The target was a bacterial PhzF family phenazine biosynthesis isomerase.

Target sequence: MKLKIYQVDAFASSVFEGNPAAVCPLNEWLGDDVLQKIAQENNLSETAFFVVSDNSIHLRWFTPMEEVDLCGHATLASAFVLYEYLHYTQPDIRFITKSG

Starting nanobody, numbered sequentially along its chain: EVQLVESGGGLVQTGGSLRLSCTASGSFLSSFDLGWYRQVPGTQYELVAGISPDGTEKYEDSVKGRFTISRDNAKNTLYLQMNSLKPEDTGMYYCAGLNIPELRFSWGQGTQVTVSS

All structures and outcomes below are model predictions, and none was tested experimentally.

## Variant 1: L103R+F105G

In the binder's CDR3, L103 lay against target W61 and T97, and F105 against target L76, A79, F80, Y83 and I93. Their backbones hydrogen-bonded to target F95 and I93, respectively. Replacing both was predicted to destabilize the complex. No reliable pose emerged; losing both hydrophobic side chains probably undermined the strand pairing.

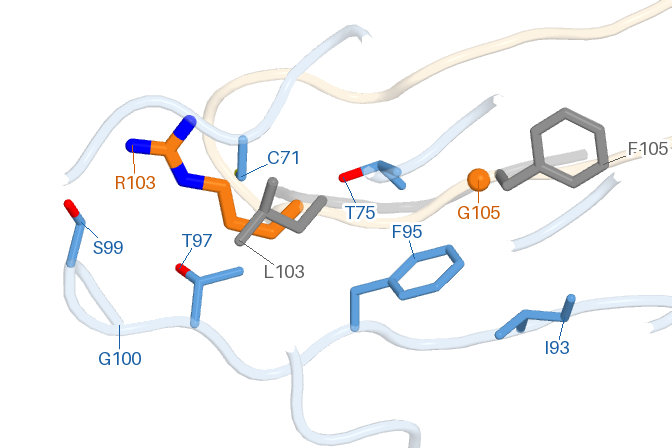
L103R+F105G near target T75, I93, F95 and T97, with old side chains gray, new ones orange and target residues blue. Each close-up shows one of several predicted models, with close polar atoms joined by dashes; the text counts only contacts that most of the models share.

## Variant 2: R104W

CDR3 residue R104 formed a salt bridge with target D92 but sat near the positive target R94. Tryptophan was predicted to stabilize the complex, giving a new running best. It packed against both residues and hydrogen-bonded to D92, plausibly replacing charge repulsion with a broad contact.

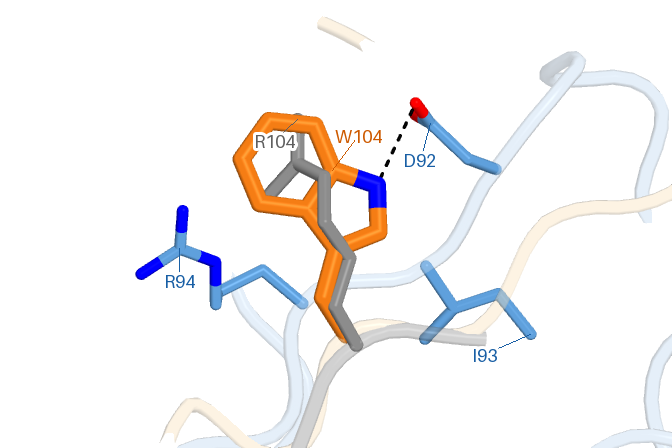
R104W beside target D92, I93 and R94.

## Variant 3: E102Y+L103I

In CDR3, E102 made a salt bridge with target R94, while L103 touched target W61 and T97. The prediction was a strongly destabilized complex, with no dependable pose. The lost charge pair, isoleucine's branching near the backbone, or both may have been responsible.

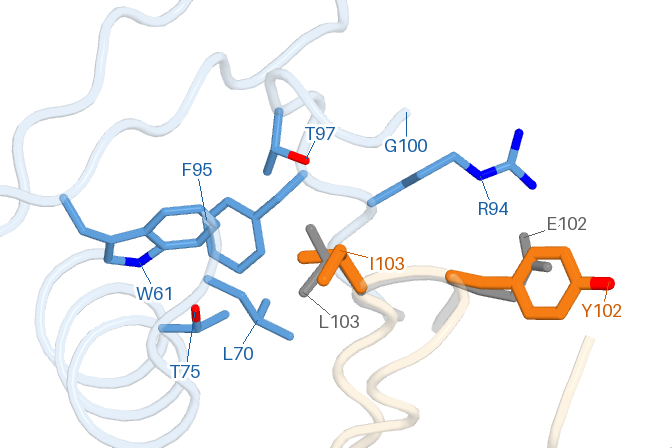
E102Y+L103I with target W61, R94, F95 and T97.

## Variant 4: D54R+L98I

D54 in CDR2 grazed target S14, and L98 in CDR3 rested on target helix residues G72, T75 and L76. Together the substitutions were predicted to destabilize the complex greatly. The binder could not be placed reliably. The helix may favor leucine's shape, though the charge reversal could also have mattered.

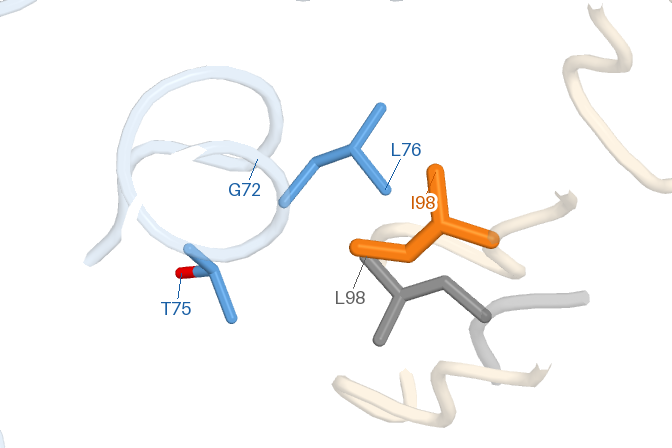
L98I beside target G72, T75 and L76.

## Variant 5: E102R+L103H

This variant replaced the binder's salt-bridge partner for target R94 and its leucine on target W61 and T97. Severe destabilization was predicted, and the pose was uncertain. Arginine might repel R94, and histidine might be too polar for the leucine's site.

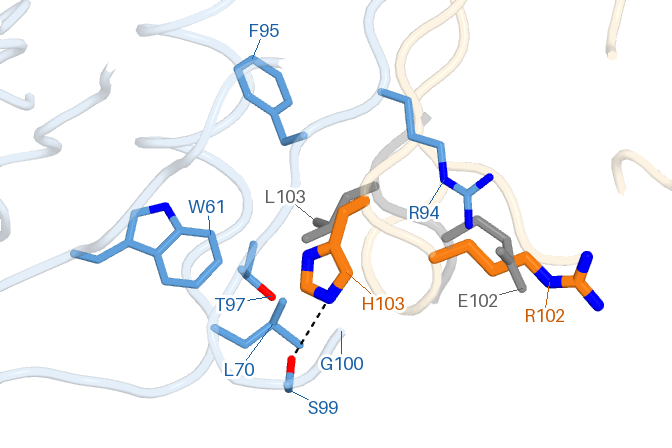
E102R+L103H near target W61, R94, F95 and T97.

## Variant 6: K58W+S106R

K58 in CDR2 had no persistent target contact in the running best, and S106 in CDR3 only brushed target P91 and D92. The pair was predicted to destabilize the complex sharply. No trustworthy pose resulted, and the sparse original contacts offered no explanation.

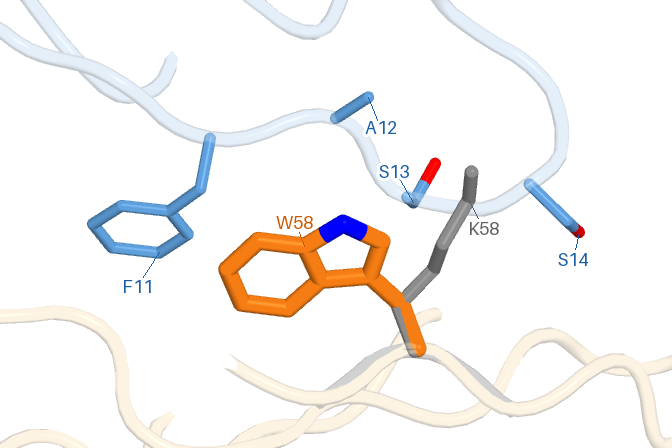
K58W overlaid on the earlier design's pose, near target F11, A12, S13 and S14.

## Variant 7: I100L+L103M

Within CDR3, I100 touched target L70, and L103 touched target W61 and T97. These substitutions were predicted to stabilize the complex and joined R104W in the running best. L100 met target G72, while M103 kept the leucine's contacts and added packing on target T75 and F95, although binder W104 lost its hydrogen bond. Flexible methionine may have fitted better, but neither change was tried alone.

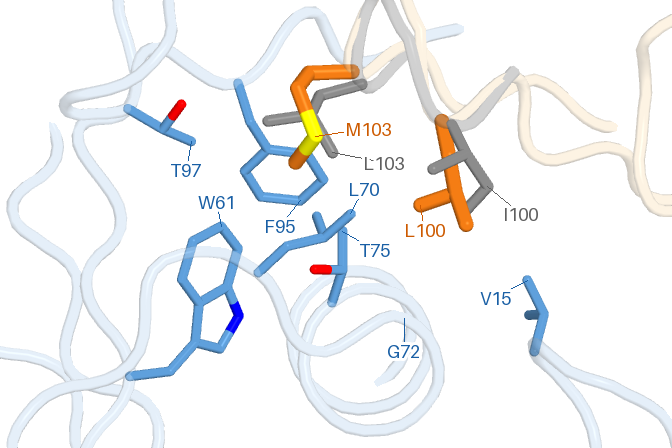
I100L+L103M among target W61, L70, G72, T75, F95 and T97.

## Variant 8: D33Y+T56I

D33 in CDR1 sat against target V15 and F16; T56 in CDR2 had no lasting contact. The complex was predicted to be much destabilized. Y33 merely skimmed target L76, and I56 target S14. Binder Y45 and F105 lost their packing on target F80, and binder Q44 its hydrogen bond to target Y85, suggesting that added bulk disturbed the wider fit.

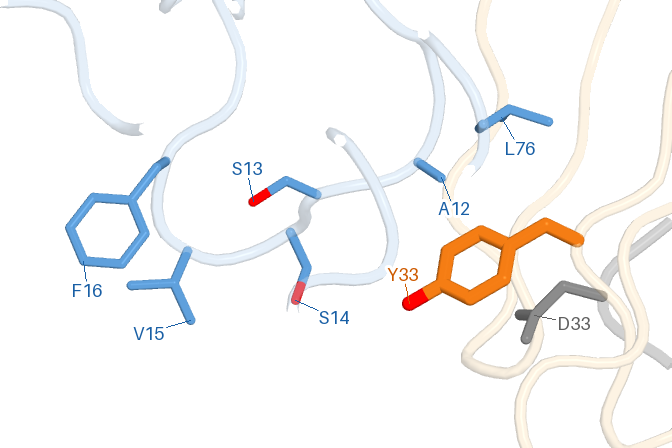
D33Y with target V15, F16 and L76.

## Variant 9: L98H+F105I

Binder L98 contacted target V15 and T75, and binder F105 occupied the hydrophobic patch around target F80. Changing both was predicted to destabilize the complex heavily. No credible pose remained, perhaps because a polar ring and a smaller side chain matched these surfaces poorly.

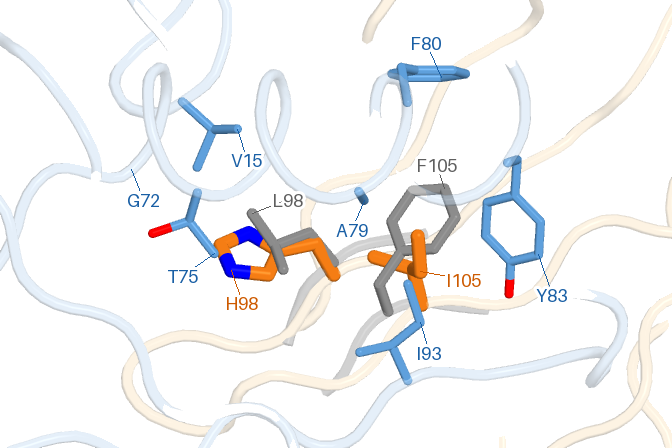
L98H+F105I overlaid on the earlier design's pose, with target V15, T75, F80, Y83 and I93.

## Variant 10: E57I+P101R+S106R

Neither E57 in CDR2 nor P101 in CDR3 consistently reached the target, while binder S106 lightly touched target P91 and D92. Predicted to stabilize the complex, all three substitutions were carried forward. Of the new residues, only R106 made steady contact, packing on D92. Binder M103 also gained target L70, and binder W104 regained its hydrogen bond to D92. Arginine may suit that acidic neighbor, but its share was not isolated, and it had also appeared in variant 6.

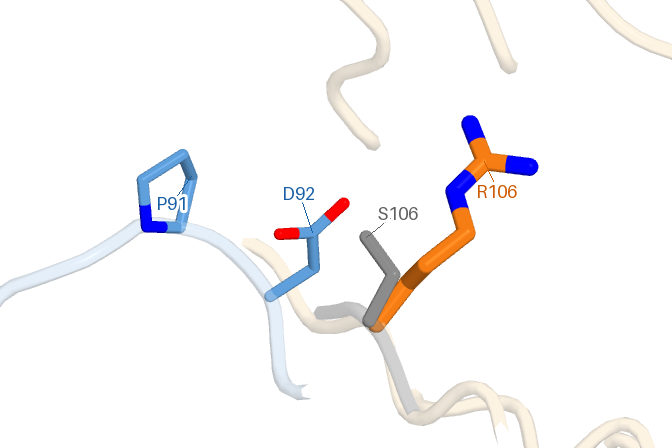
S106R beside target P91 and D92.

## Variant 11: D33T

Binder D33 packed against target V15 and F16. Threonine alone was predicted to destabilize the complex. It kept only F16, and binder W104 lost its hydrogen bond to target D92. Aspartate's shape apparently suited this loop better, despite its charge.

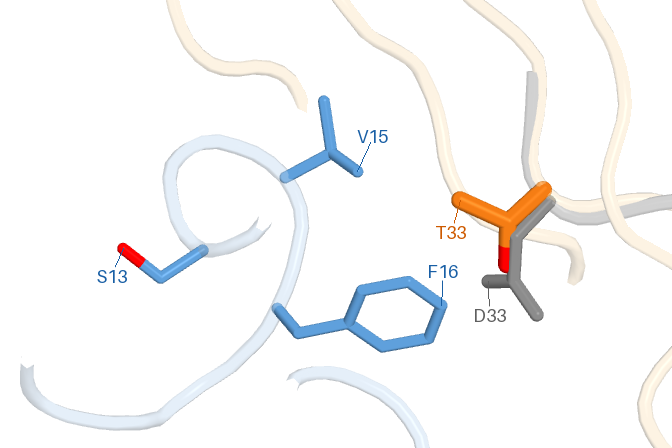
D33T near target S13, V15 and F16.

## Variant 12: L98V+F105V

Binder L98 touched target V15, T75 and L76, and binder F105 bridged the target helix and strand residue I93. Two valines were predicted to destabilize the complex markedly. The pose was unresolved; the shorter side chains probably could not fill the same space.

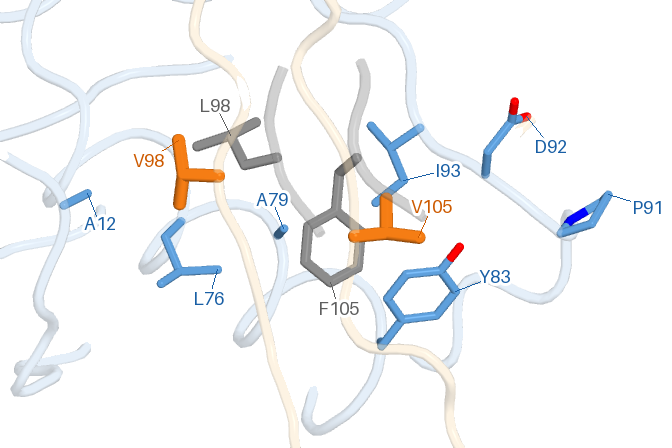
L98V+F105V with target L76, A79, Y83 and I93.

## Variant 13: S30G+F32S

S30 and F32 in CDR1 made no sustained target contact. Their replacement was predicted to stabilize the complex and entered the running best. The new residues made none either, but contacts shifted elsewhere: target T75 passed from binder L98 and M103 to L100, binder W107 packed on target P91, and binder Y45 gained a backbone hydrogen bond to target E84. The effect was presumably indirect.

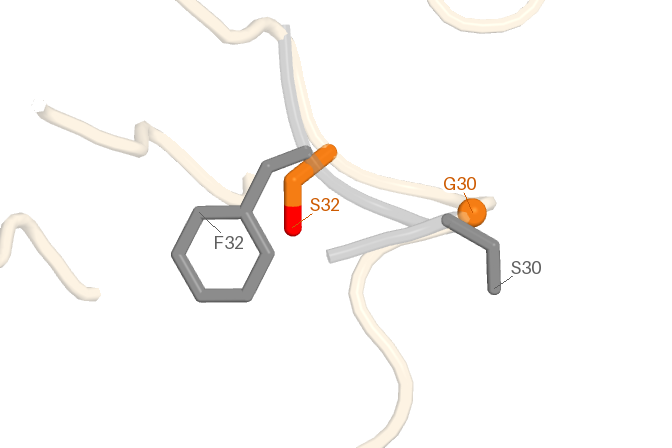
S30G+F32S, with no target residue near enough to draw.

## Variant 14: G50F+S52D

In CDR2, G50 grazed target F16, and S52 grazed target S13, S14 and F16. Destabilization of the complex was predicted. F50 packed on F16 and D52 had no steady partner, while binder D33 lost target V15 and F16 and binder L98 lost V15. The ring may have displaced more useful contacts.

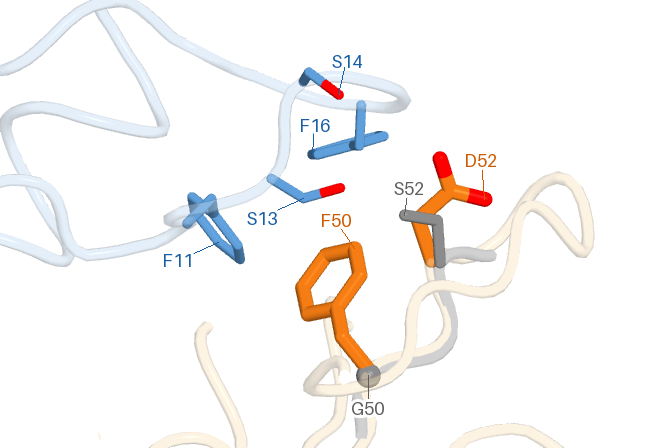
G50F+S52D beside target F11, S13, S14 and F16.

## Variant 15: G50F

Binder G50, in marginal contact with target F16, was changed alone. This too was predicted to destabilize the complex. F50 now met target F11, yet the same D33 and L98 contacts vanished, supporting the idea that the ring crowded the target loop.

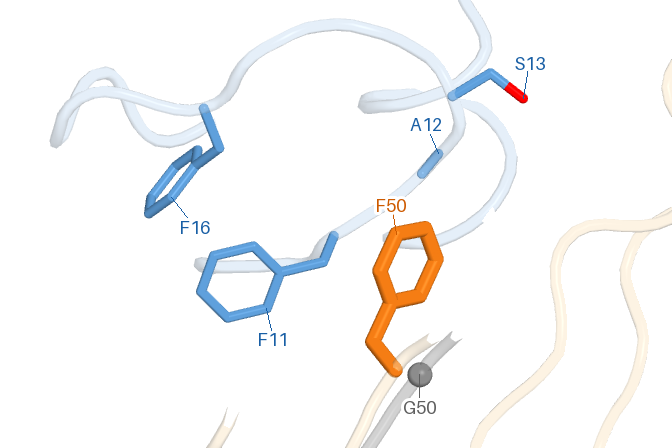
G50F near target F11, A12, S13 and F16.

## Variant 16: L98Y

Binder L98 lay between target V15 and L76. With tyrosine there, the complex was predicted to be greatly destabilized, and no convincing pose was found. This single substitution suggested a snug site shaped for leucine, consistent with the paired variants carrying isoleucine, histidine or valine.

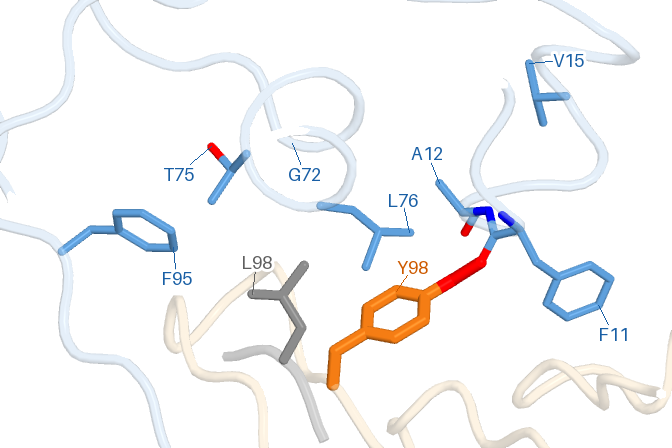
L98Y among target V15, G72, T75 and L76.

## Variant 17: P53S

P53 in CDR2 had no regular target contact. Serine was predicted to leave stability essentially unchanged and was not kept. It found no partner either, which probably explained the indifference.

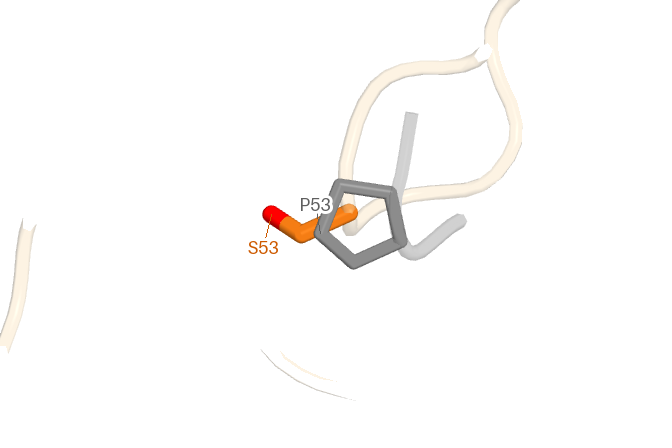
P53S, with no target residue close enough to show.

## Variant 18: D33Y+G50F+T56I

Binder D33 rested on target V15 and F16, binder G50 brushed F16, and binder T56 now touched target S13. The combination was predicted to destabilize the complex strongly. In a shifted pose, Y33 met F16, F50 met V15 and I56 lost contact. Framework Y37 left target F80, and framework Q44 left target E84 and Y85, as though the rings had levered the binder aside.

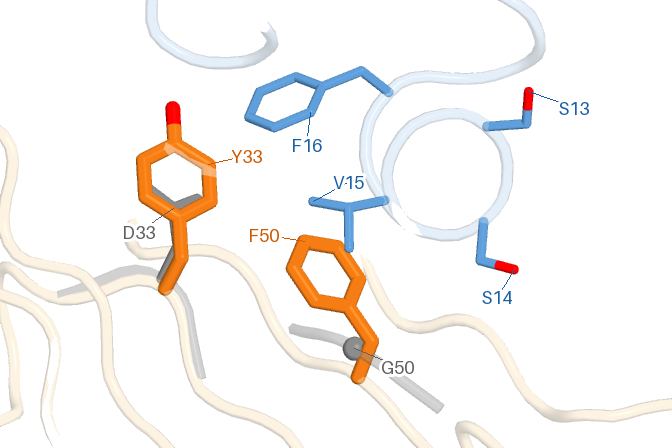
D33Y+G50F with target S13, S14, V15 and F16.

## Variant 19: D33S+R106Y

Binder D33 contacted target V15 and F16, while binder R106 lay on target D92, near the like-charged target R94. A large destabilization was predicted, without a reliable pose. Reduced loop packing or lost attraction to D92 could have contributed.

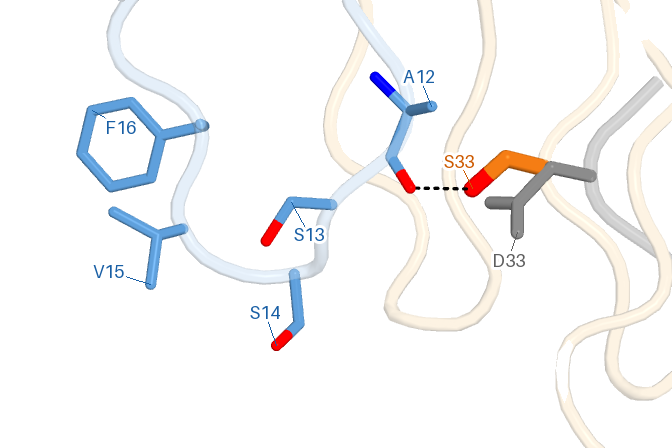
D33S near target A12, S13, S14, V15 and F16.

## The final design and what the target favors

Variant 13 was the overall best, carrying S30G+F32S+E57I+I100L+P101R+L103M+R104W+S106R. Its complex was predicted to be far more stable than the starting one, with moderate confidence in the interface.

Final sequence: EVQLVESGGGLVQTGGSLRLSCTASGSFLGSSDLGWYRQVPGTQYELVAGISPDGTIKYEDSVKGRFTISRDNAKNTLYLQMNSLKPEDTGMYYCAGLNLREMWFRWGQGTQVTVSS

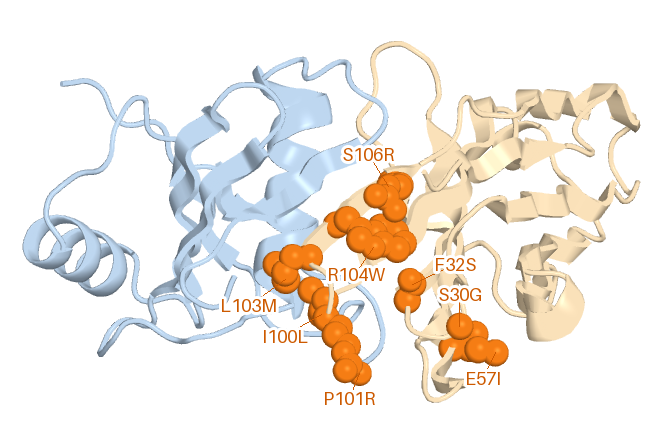
The final complex, with the target pale blue, the binder pale orange and side chains that differ from the start as orange spheres.

The predictions favor a CDR3 that pairs with the target's strand, through backbone hydrogen bonds from binder M103, F105 and W107 to target F95, I93 and P91. They favor leucine at 98, between target V15 and L76, and tryptophan over arginine at 104, beside target R94. Combined substitutions also point, less directly, to phenylalanine at 105 against the helix, flexible hydrophobic methionine at 103, leucine at 100 and arginine at 106.

Around this core, the favored design keeps binder D33 on target V15 and F16, glycine at binder position 50, and framework Y37, Q44 and Y45 against target F80, E84 and Y85. The predictions disfavor bulky rings at binder positions 33, 50 and 98, and combinations that shrink F105, put a polar residue at 103 or remove the acid at 102.